Biochemist: The target is peptide-methionine (R)-S-oxide reductase from Rhabditida: MLNQNPPGPDDVGLKKLGEVKNPKEVSPSEWKKVLPAETYEVARNAGTEAPFSGAYDKFFEKGRYVCLCCGAELFNSDSKYWSGCGWPAFSKSVDNDLNIVRIEDNSHGMKRVEVRCKKCDAHLGHVFDDGPKETGERYCINSVCMAFEKKED

The starting design is a 77-residue minibinder: GGGYLEPDSPEFRKIVRERVKDMTEEQLEDLLENIEIKKRKLEEADSPEEKRFYRIKLGQRQEFLKHYRKYLRKRNQ

Modelled complex:
């Protein structure tokens, strides 16, 4: 089992690459050098996180979740809820998908909607229409793809 | 993702038994709502793949509820 403590702002991959103006221009080999191995496999190389294995399953601190690859703001803790599915779940994204792109995928006989980071194209997870009544949506996100920034007073 | 643990598998039940010890009343309410949503989704499912998806999701949540109730009974004895 890899480290279960949540990554923080200093763990963001893009910060480790020095000055990069467009995160979409970062190569796979550059990402591999600066990301944890599991993050690289899930976010950049089509892997998926095992259920109930990530840092955020029992984590409900106040703050914001950012893309571990590039630092783009993705979710607020206010929308995090416990879905019982083994991955972190959010009922909505920051500013109605400000930094999220939805990609429809019907390839496996079931309609699924992939979500990716808009800034760097990292795979984040999926969004489903079986969420809480507030929004009806469930963003099911791989915990290794996010860093957490705790909100201070 | 790709690792859907069957609700009746020993691996999943072990996870559930440990996790229910930390459940809050708010999480119980979330769980009950999720069960009802998954029941409706299963009834509405049109494809075998979608039916399997929601059967697993519903079953997992039902295992959580069952073990949580069992945990509470033991704690209250």
């Amino acid at each position: 089992m890899l480290n279960q403590n949540p990554p923080g702002p200093d763990d963001v991959g893009l910060k480790k690459l020095g000055e990069v103006k467009n995160p979409k221009e970062v190569s796979p080999s550059e990402w591999k050098k600066v990301l944890p191995a599991e993050t690289y496999e899930v976010a950049r190389n089509a892997g998926t996180e095992a259920p109930f294995s990530g840092a955020y399953d029992k984590f409900f601190e106040k703050g914001r979740y950012v893309c571990l690859c590039c630092g783009a703001e993705l979710f607020n803790s206010d929308s995090k809820y416990w879905s019982g599915c083994g991955w972190p779940a959010f009922s909505k994204s920051v500013d109605n998908d400000l930094n999220i792109v939805r990609i429809e995928d019907n390839s496996h006989g079931m309609k699924r909607v992939e979500v990716r980071c808009k800034k760097c194209d990292a795979h984040l997870g999926h969004v489903f229409d079986d969420g809480p009544k507030e929004t009806g949506e469930r963003y099911c996100i791989n915990s290794v793809c996010m860093a957490f920034e705790k909100k201070e007073d | 993702g790709g690792g859907y643990l069957e609700p009746d598998s020993p691996e999943f039940r072990k996870i559930v038994r440990e996790r229910v010890k930390d459940m809050t009343e708010e999480q119980l309410e979330d769980l009950l709502e999720n069960i009802e949503i998954k029941k409706r989704k299963l009834e509405e499912a049109d494809s075998p793949e979608e039916k399997r998806f929601y059967r697993i999701k519903l079953g997992q949540r039902q295992e959580f509820l069952k073990h949580y109730r069992k945990y509470l009974r033991k704690r209250n004895q």

How does it sit on the target?

Structural biologist: Every structure and binding outcome here is a computed prediction, not a measurement. The binder uses three helices. Its F12, I15 and F64 gather around target F52, while M23, Q27, L31 and F64 lie against target W82. Binder R19 and D22 form salt bridges with target D57 and K58, respectively. Farther along, binder I37, K38, K41 and Y54 surround target D130, and binder F53 rests on target M110 and F128.

Biochemist: Take that as the working design, updated whenever a mutant improves on it. Does binding survive the binder replacements I15S/R19L intact?

Structural biologist: No, it is predicted to weaken. In helix 1, I15 touches target F52, and R19 pairs with target D57. Serine offers less nonpolar surface and leucine has no charge, so either could be costly, but the mutant cannot be placed reliably enough to tell.

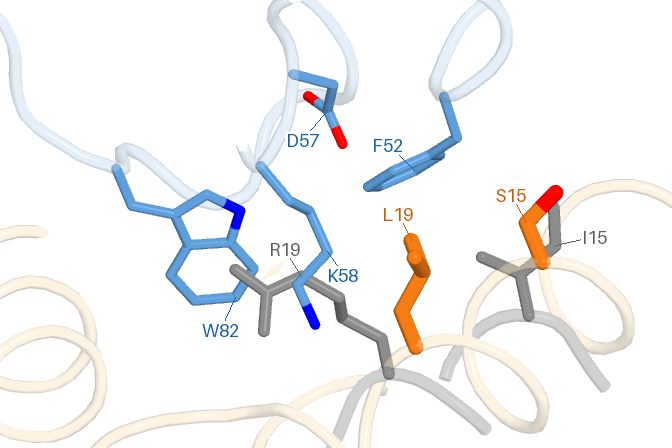
I15S/R19L near target F52, D57, K58 and W82, with old side chains gray, new ones orange and target residues blue. These views use one predicted model apiece and draw its polar contacts as dashes; the discussion ignores those that don't recur across predictions.

Biochemist: With D22Q/R61W, does the binder become less sticky toward the target?

Structural biologist: Yes, less sticky in the prediction. The replacements remove the charge that pairs with target K58 and the helix 3 arginine that hydrogen-bonds to the backbone of target S83. The new arrangement is uncertain, and their effects cannot be separated.

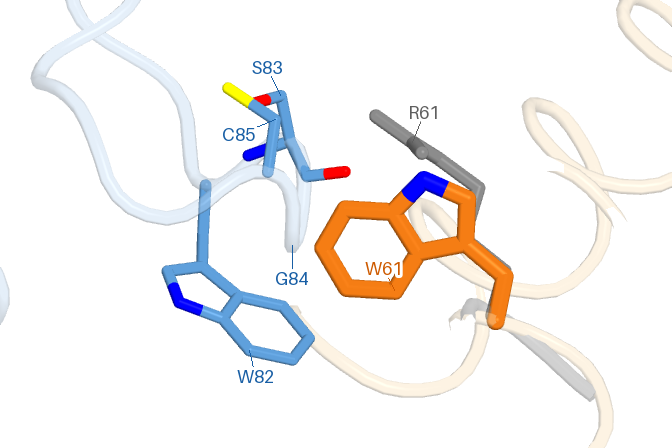
R61W laid onto the earlier design's pose, beside target W82, S83, G84 and C85.

Biochemist: Is it true that R19I/K38F would leave binding unaffected?

Structural biologist: Yes, predicted binding is essentially unaffected. Salt bridges to target D57 and D130 disappear, but I19 lies against target F52 and W82, and F38, in helix 2, stays against target D130. Binder N34 and Y54 gain hydrogen bonds, so gains may offset losses. The working design stays as it is.

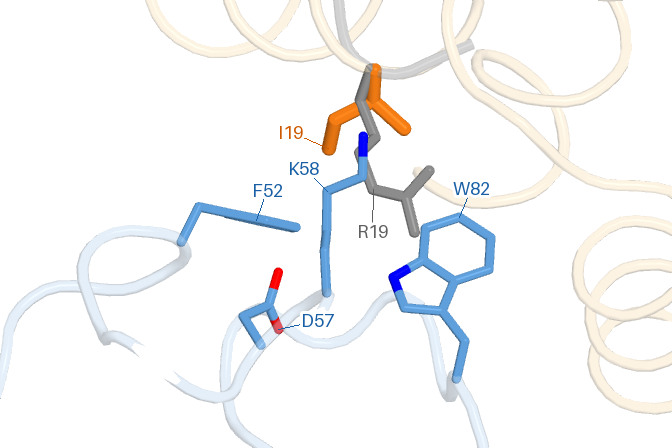
R19I with target F52, D57, K58 and W82.

Biochemist: How does D30W/R61Q change affinity for the target?

Structural biologist: It probably raises it, by the prediction. In helix 2, D30 only grazes target Y81 and W82, whereas tryptophan settles against both and against target F60, a plausible match for this aromatic patch. Q61 keeps the backbone hydrogen bond to target S83 while removing a positive charge near target R138. Either could help, and both enter the working design.

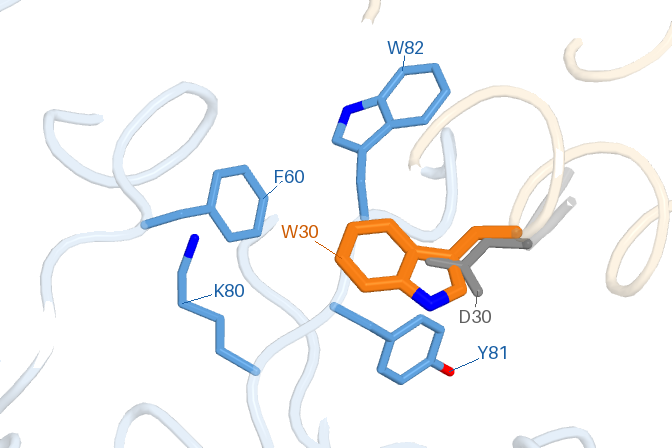
D30W with target F60, K80, Y81 and W82.

Biochemist: Does binding survive I37N/Q60D intact?

Structural biologist: No, it is predicted to weaken sharply. I37, in helix 2, rests on target D130, and Q60, in helix 3, skims target G84. Losing a nonpolar contact or bringing a carboxylate toward the interface might hurt, but there is no dependable pose to inspect.

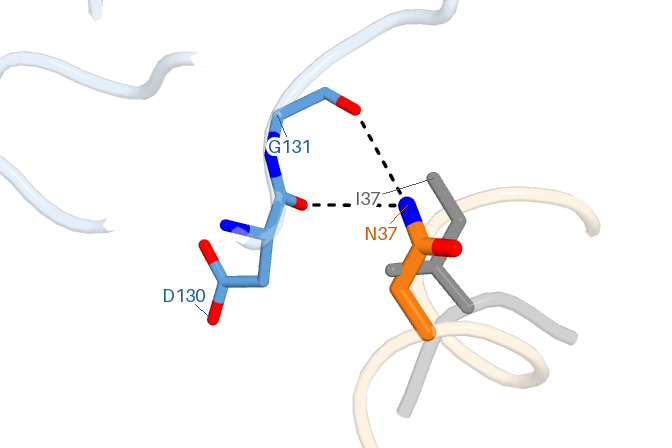
I37N with target D130 and G131.

Biochemist: With F64Y, does the binder become less sticky?

Structural biologist: Yes, far less sticky, as modelled. F64, in helix 3, nestles against target F52 and W82. The mutant has no trustworthy placement, but since only a hydroxyl is added, I infer that this site lacks either room or a partner for it.

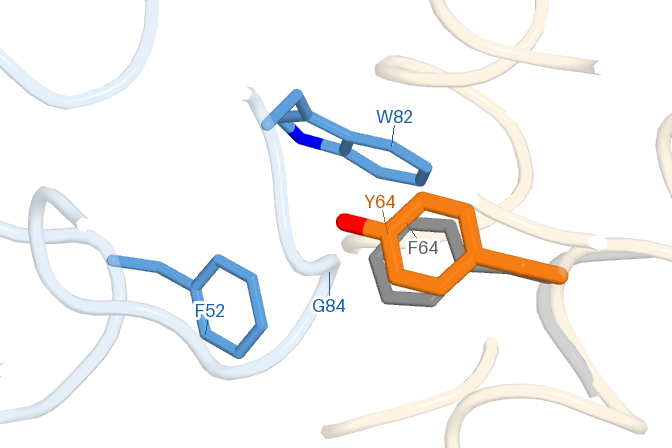
F64Y with target F52, W82 and G84.

Biochemist: Is it true that N34Y would leave binding unaffected?

Structural biologist: No, binding is expected to drop. N34, in helix 2, lightly brushes target Y81, W82, S83 and D130. Tyrosine presses against target S83 and R138 and hydrogen-bonds to the latter. Those apparent gains do not explain the result.

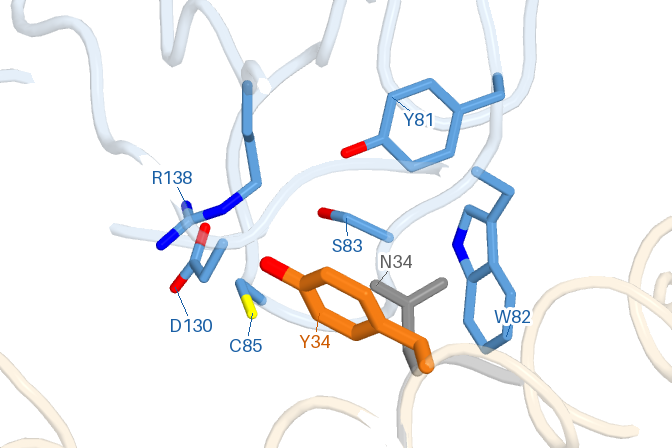
N34Y with target Y81, W82, S83, C85, D130 and R138.

Biochemist: How does R19Q change affinity?

Structural biologist: It probably lowers it, according to the model. Glutamine still touches target K58 but loses the salt bridge to target D57 and the contact with target W82. Binder D22 also parts from target K58, and binder W30 from target F60, so the cost may extend beyond one side chain.

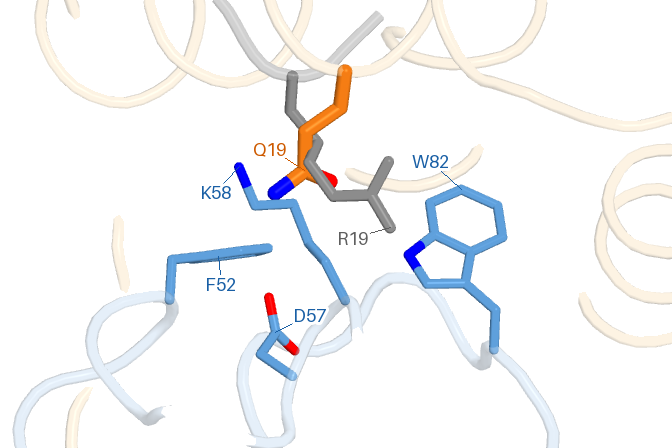
R19Q with target F52, D57, K58 and W82.

Biochemist: Does binding survive E49T/F64Y intact?

Structural biologist: No, computed binding weakens greatly. E49, in helix 3, normally meets target G109, and F64 meets target F52 and W82. The mutant's contacts are uncertain. F64Y alone already causes a large predicted loss, so this says little about threonine.

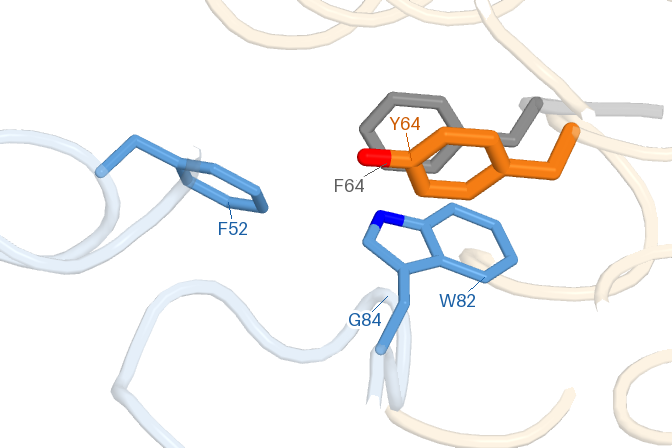
F64Y, from E49T/F64Y, with target F52, W82 and G84.

Biochemist: With K57L, does the binder become less sticky?

Structural biologist: No, it is predicted to become stickier. K57, in helix 3, hardly reaches target C85 and W87, while leucine fits against C85. An uncharged, nonpolar side chain probably suits that cysteine's surroundings better. Binder Y4 also gains contact with target W87, binder L5 reaches target F52, and binder N34 hydrogen-bonds to the backbone of target W82. K57L joins the working design.

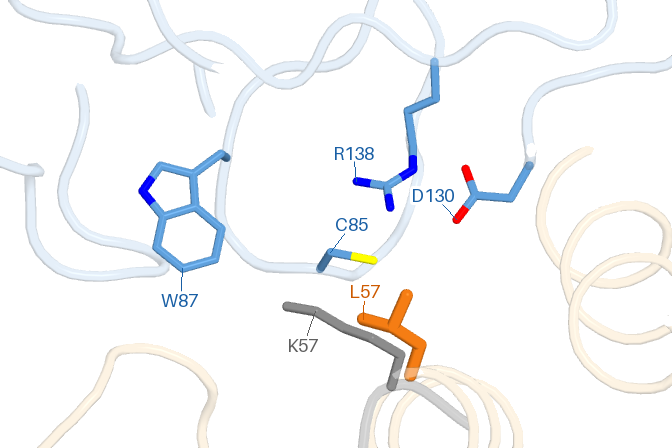
K57L with target C85, W87, D130 and R138.

Biochemist: Is it true that G3R/F53L would leave binding unaffected?

Structural biologist: No, predicted binding drops steeply. Position 3, in the binder's opening loop, only brushes target P51 and W87 with either residue. In helix 3, L53 keeps target M110 but loses target F128. The missing aromatic contact is a plausible cause, though it is not isolated.

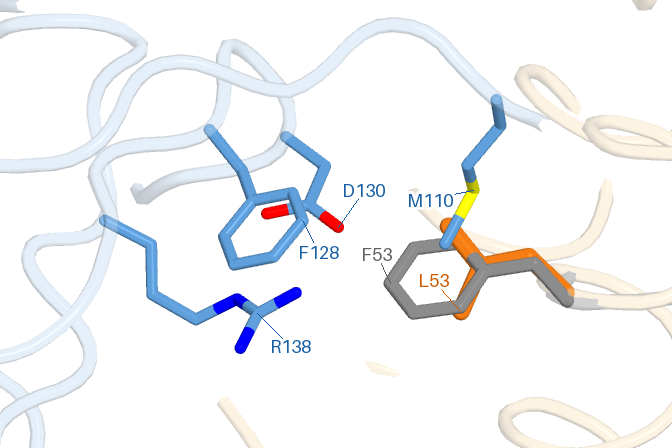
F53L with target M110, F128, D130 and R138.

Biochemist: How does W30A/F53Y change affinity?

Structural biologist: It probably lowers it a great deal, as computed. Alanine gives up the aromatic patch, retaining only a glancing touch on target W82, and Y53 keeps target M110 but loses F128. The binder also shifts, separating its Y4 from target W87 and breaking its R19 salt bridge to target D57. Both replacements may contribute.

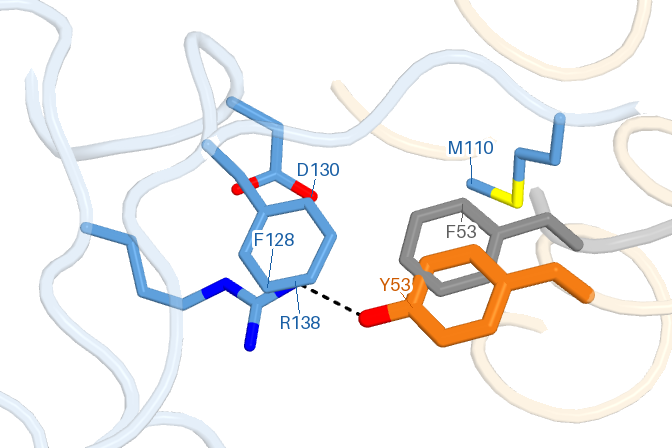
F53Y with target M110, F128, D130 and R138.

Biochemist: Does binding survive R75K intact?

Structural biologist: Yes, essentially intact in the prediction. Neither side chain at this helix 3 position holds a steady contact with the target. Binder E33 slips off target P132 at no evident cost. The working design keeps R75.

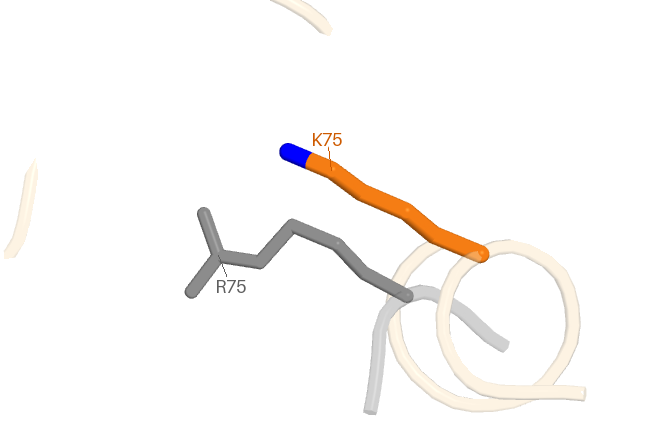
R75K, with no target residue close enough to draw.

Biochemist: With G3F/F64M, does the binder become less sticky?

Structural biologist: Yes, it is expected to be less sticky. F3 merely skims target W87. F64 touches target F52, W82 and G84, whereas methionine keeps only W82, and binder L31 and N34 lose interactions with that tryptophan. This suggests that a flexible chain fills the site less well than the ring, although G3F could contribute.

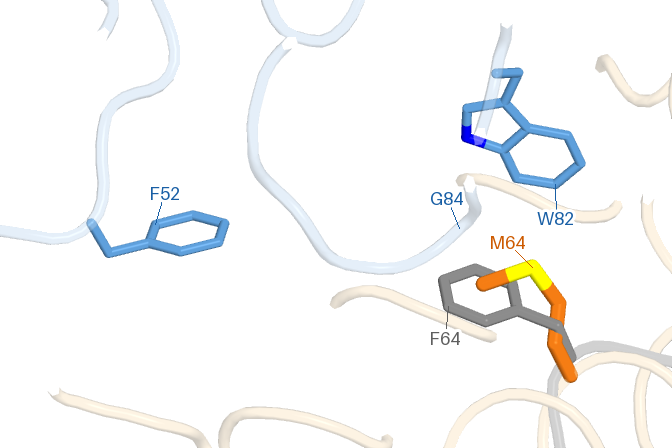
F64M with target F52, W82 and G84.

Biochemist: Is it true that E33L/L57F would leave binding unaffected?

Structural biologist: No, modelled binding falls markedly. E33, in helix 2, touches target P132 and hydrogen-bonds to the backbone of target K133; leucine does neither. F57 still meets target C85, but binder K38 loses its hydrogen bond to the backbone of target D130. Lost polar contacts, added bulk or both could be responsible.

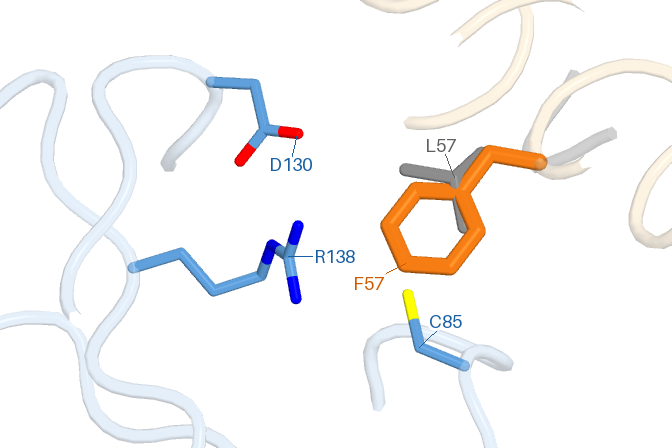
L57F with target C85, D130 and R138.

Biochemist: How does I15V/Q60N change affinity?

Structural biologist: The prediction is that it probably lowers it. Both side chains get shorter. V15 still touches target F52, while N60 loses glutamine's faint contact with target G84 and C85. A looser fit is possible, but these small changes offer only a partial explanation.

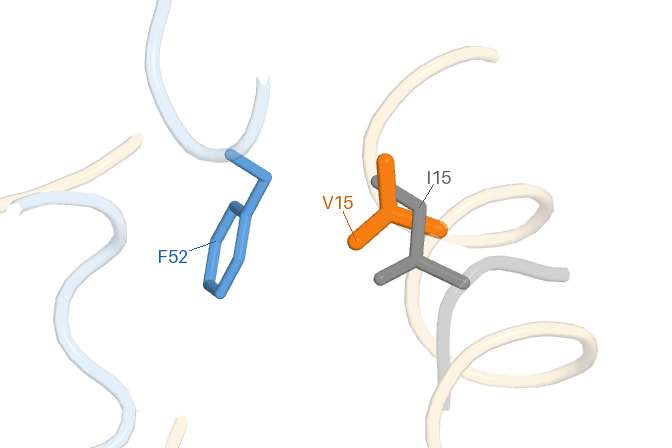
I15V with target F52.

Biochemist: With K38F/Q60M, does the binder become less sticky?

Structural biologist: No, it is predicted to become much stickier. F38 gives up lysine's backbone hydrogen bond to target D130 but stays against that residue, reaches target C85 and removes a positive charge near target R138. M60 turns a marginal contact into packing against target F52 and C85. Binder N34 and Q61 add hydrogen bonds to the backbone of target S83 and G84, respectively.

Nonpolar cover around the target's C85 seems to help. K38F also appears in the neutral R19I/K38F mutant, and neither replacement appears alone, so the credit belongs to the pair. Both enter the working design.

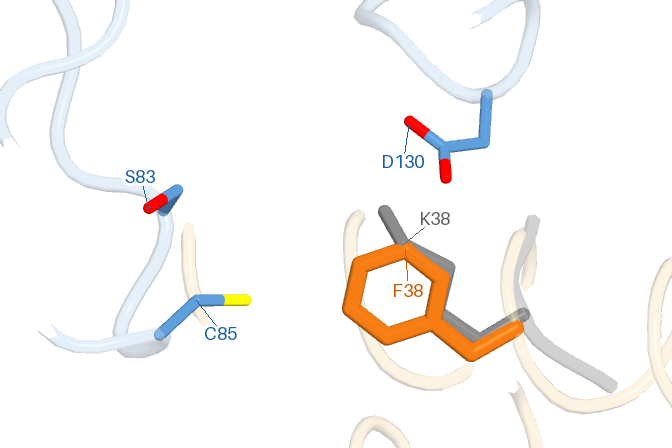
K38F with target S83, C85 and D130.

Biochemist: Is it true that R19Y/E50K would leave binding unaffected?

Structural biologist: Yes, essentially unaffected, as predicted. Y19 trades arginine's interactions with target F52 and D57 for packing and a hydrogen bond with target W82. In helix 3, K50 rests on target M110, which glutamate only grazes. The changes may balance, and neither is carried forward.

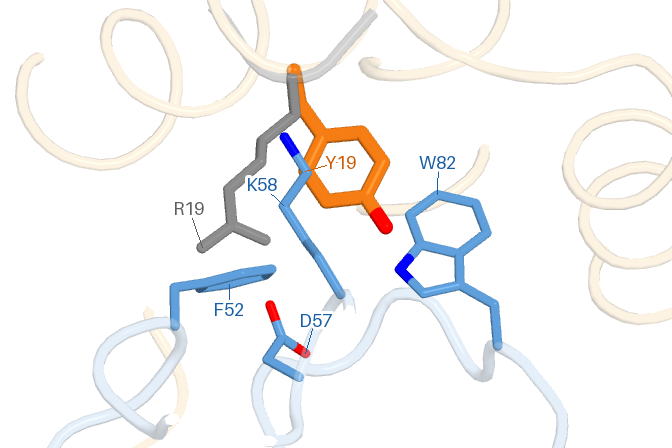
R19Y with target F52, D57, K58 and W82.

Biochemist: How does Y4F/I15F change affinity?

Structural biologist: It probably lowers it, going by the model. F4, in the opening loop, still meets target W87, and F15 still meets target F52. Binder L5 loses target P51, while binder D22 gains a salt bridge to target K58 and binder Q61 settles against target G84. These mixed changes give no clear explanation.

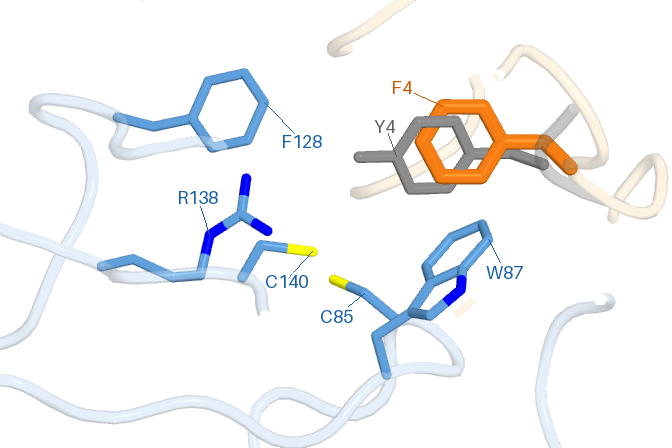
Y4F with target C85, W87, F128, R138 and C140.

Biochemist: Which design comes out best overall?

Structural biologist: The working design carrying D30W/K38F/K57L/Q60M/R61Q. It is predicted to bind far better than the starting design, and its interface is modelled with confidence.

Its sequence is: GGGYLEPDSPEFRKIVRERVKDMTEEQLEWLLENIEIFKRKLEEADSPEEKRFYRILLGMQQEFLKHYRKYLRKRNQ

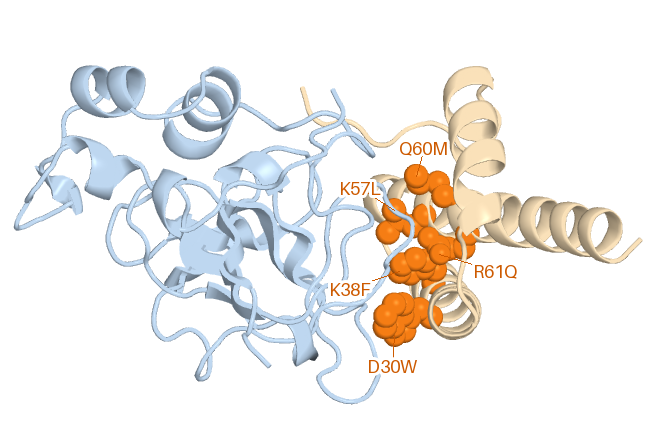
The whole final complex, with the target pale blue, the binder pale orange and side chains that differ from the start as orange spheres.

Biochemist: So what does this target want from a binder?

Structural biologist: The predictions favor nonpolar side chains fitted closely to its loops. Binder W30 covers target F60, Y81 and W82. Binder F38, L57 and M60 surround target C85, though only the leucine's benefit is shown on its own. Phenylalanine is favored at binder position 64, against target F52 and W82, and at binder position 53, against target M110 and F128.

Polar residues accompany that packing. Binder N34 and Q61 hydrogen-bond to the target backbone from W82 to G84, binder E33 reaches the backbone of target K133, and binder R19 and K41 pair with target D57 and D129. Binder position 19 may have some latitude: glutamine is unfavorable, but isoleucine and tyrosine, which both touch target W82, appear in double mutants with little predicted change.

On the binder, the predictions argue most directly against tyrosine at 64 or 34 and lysine at 57. With less certainty, because the replacements come in pairs, they discourage changing I15, E33, I37 or F53, shrinking W30, putting a short polar residue at 60, and placing positive charge beside the target's R138.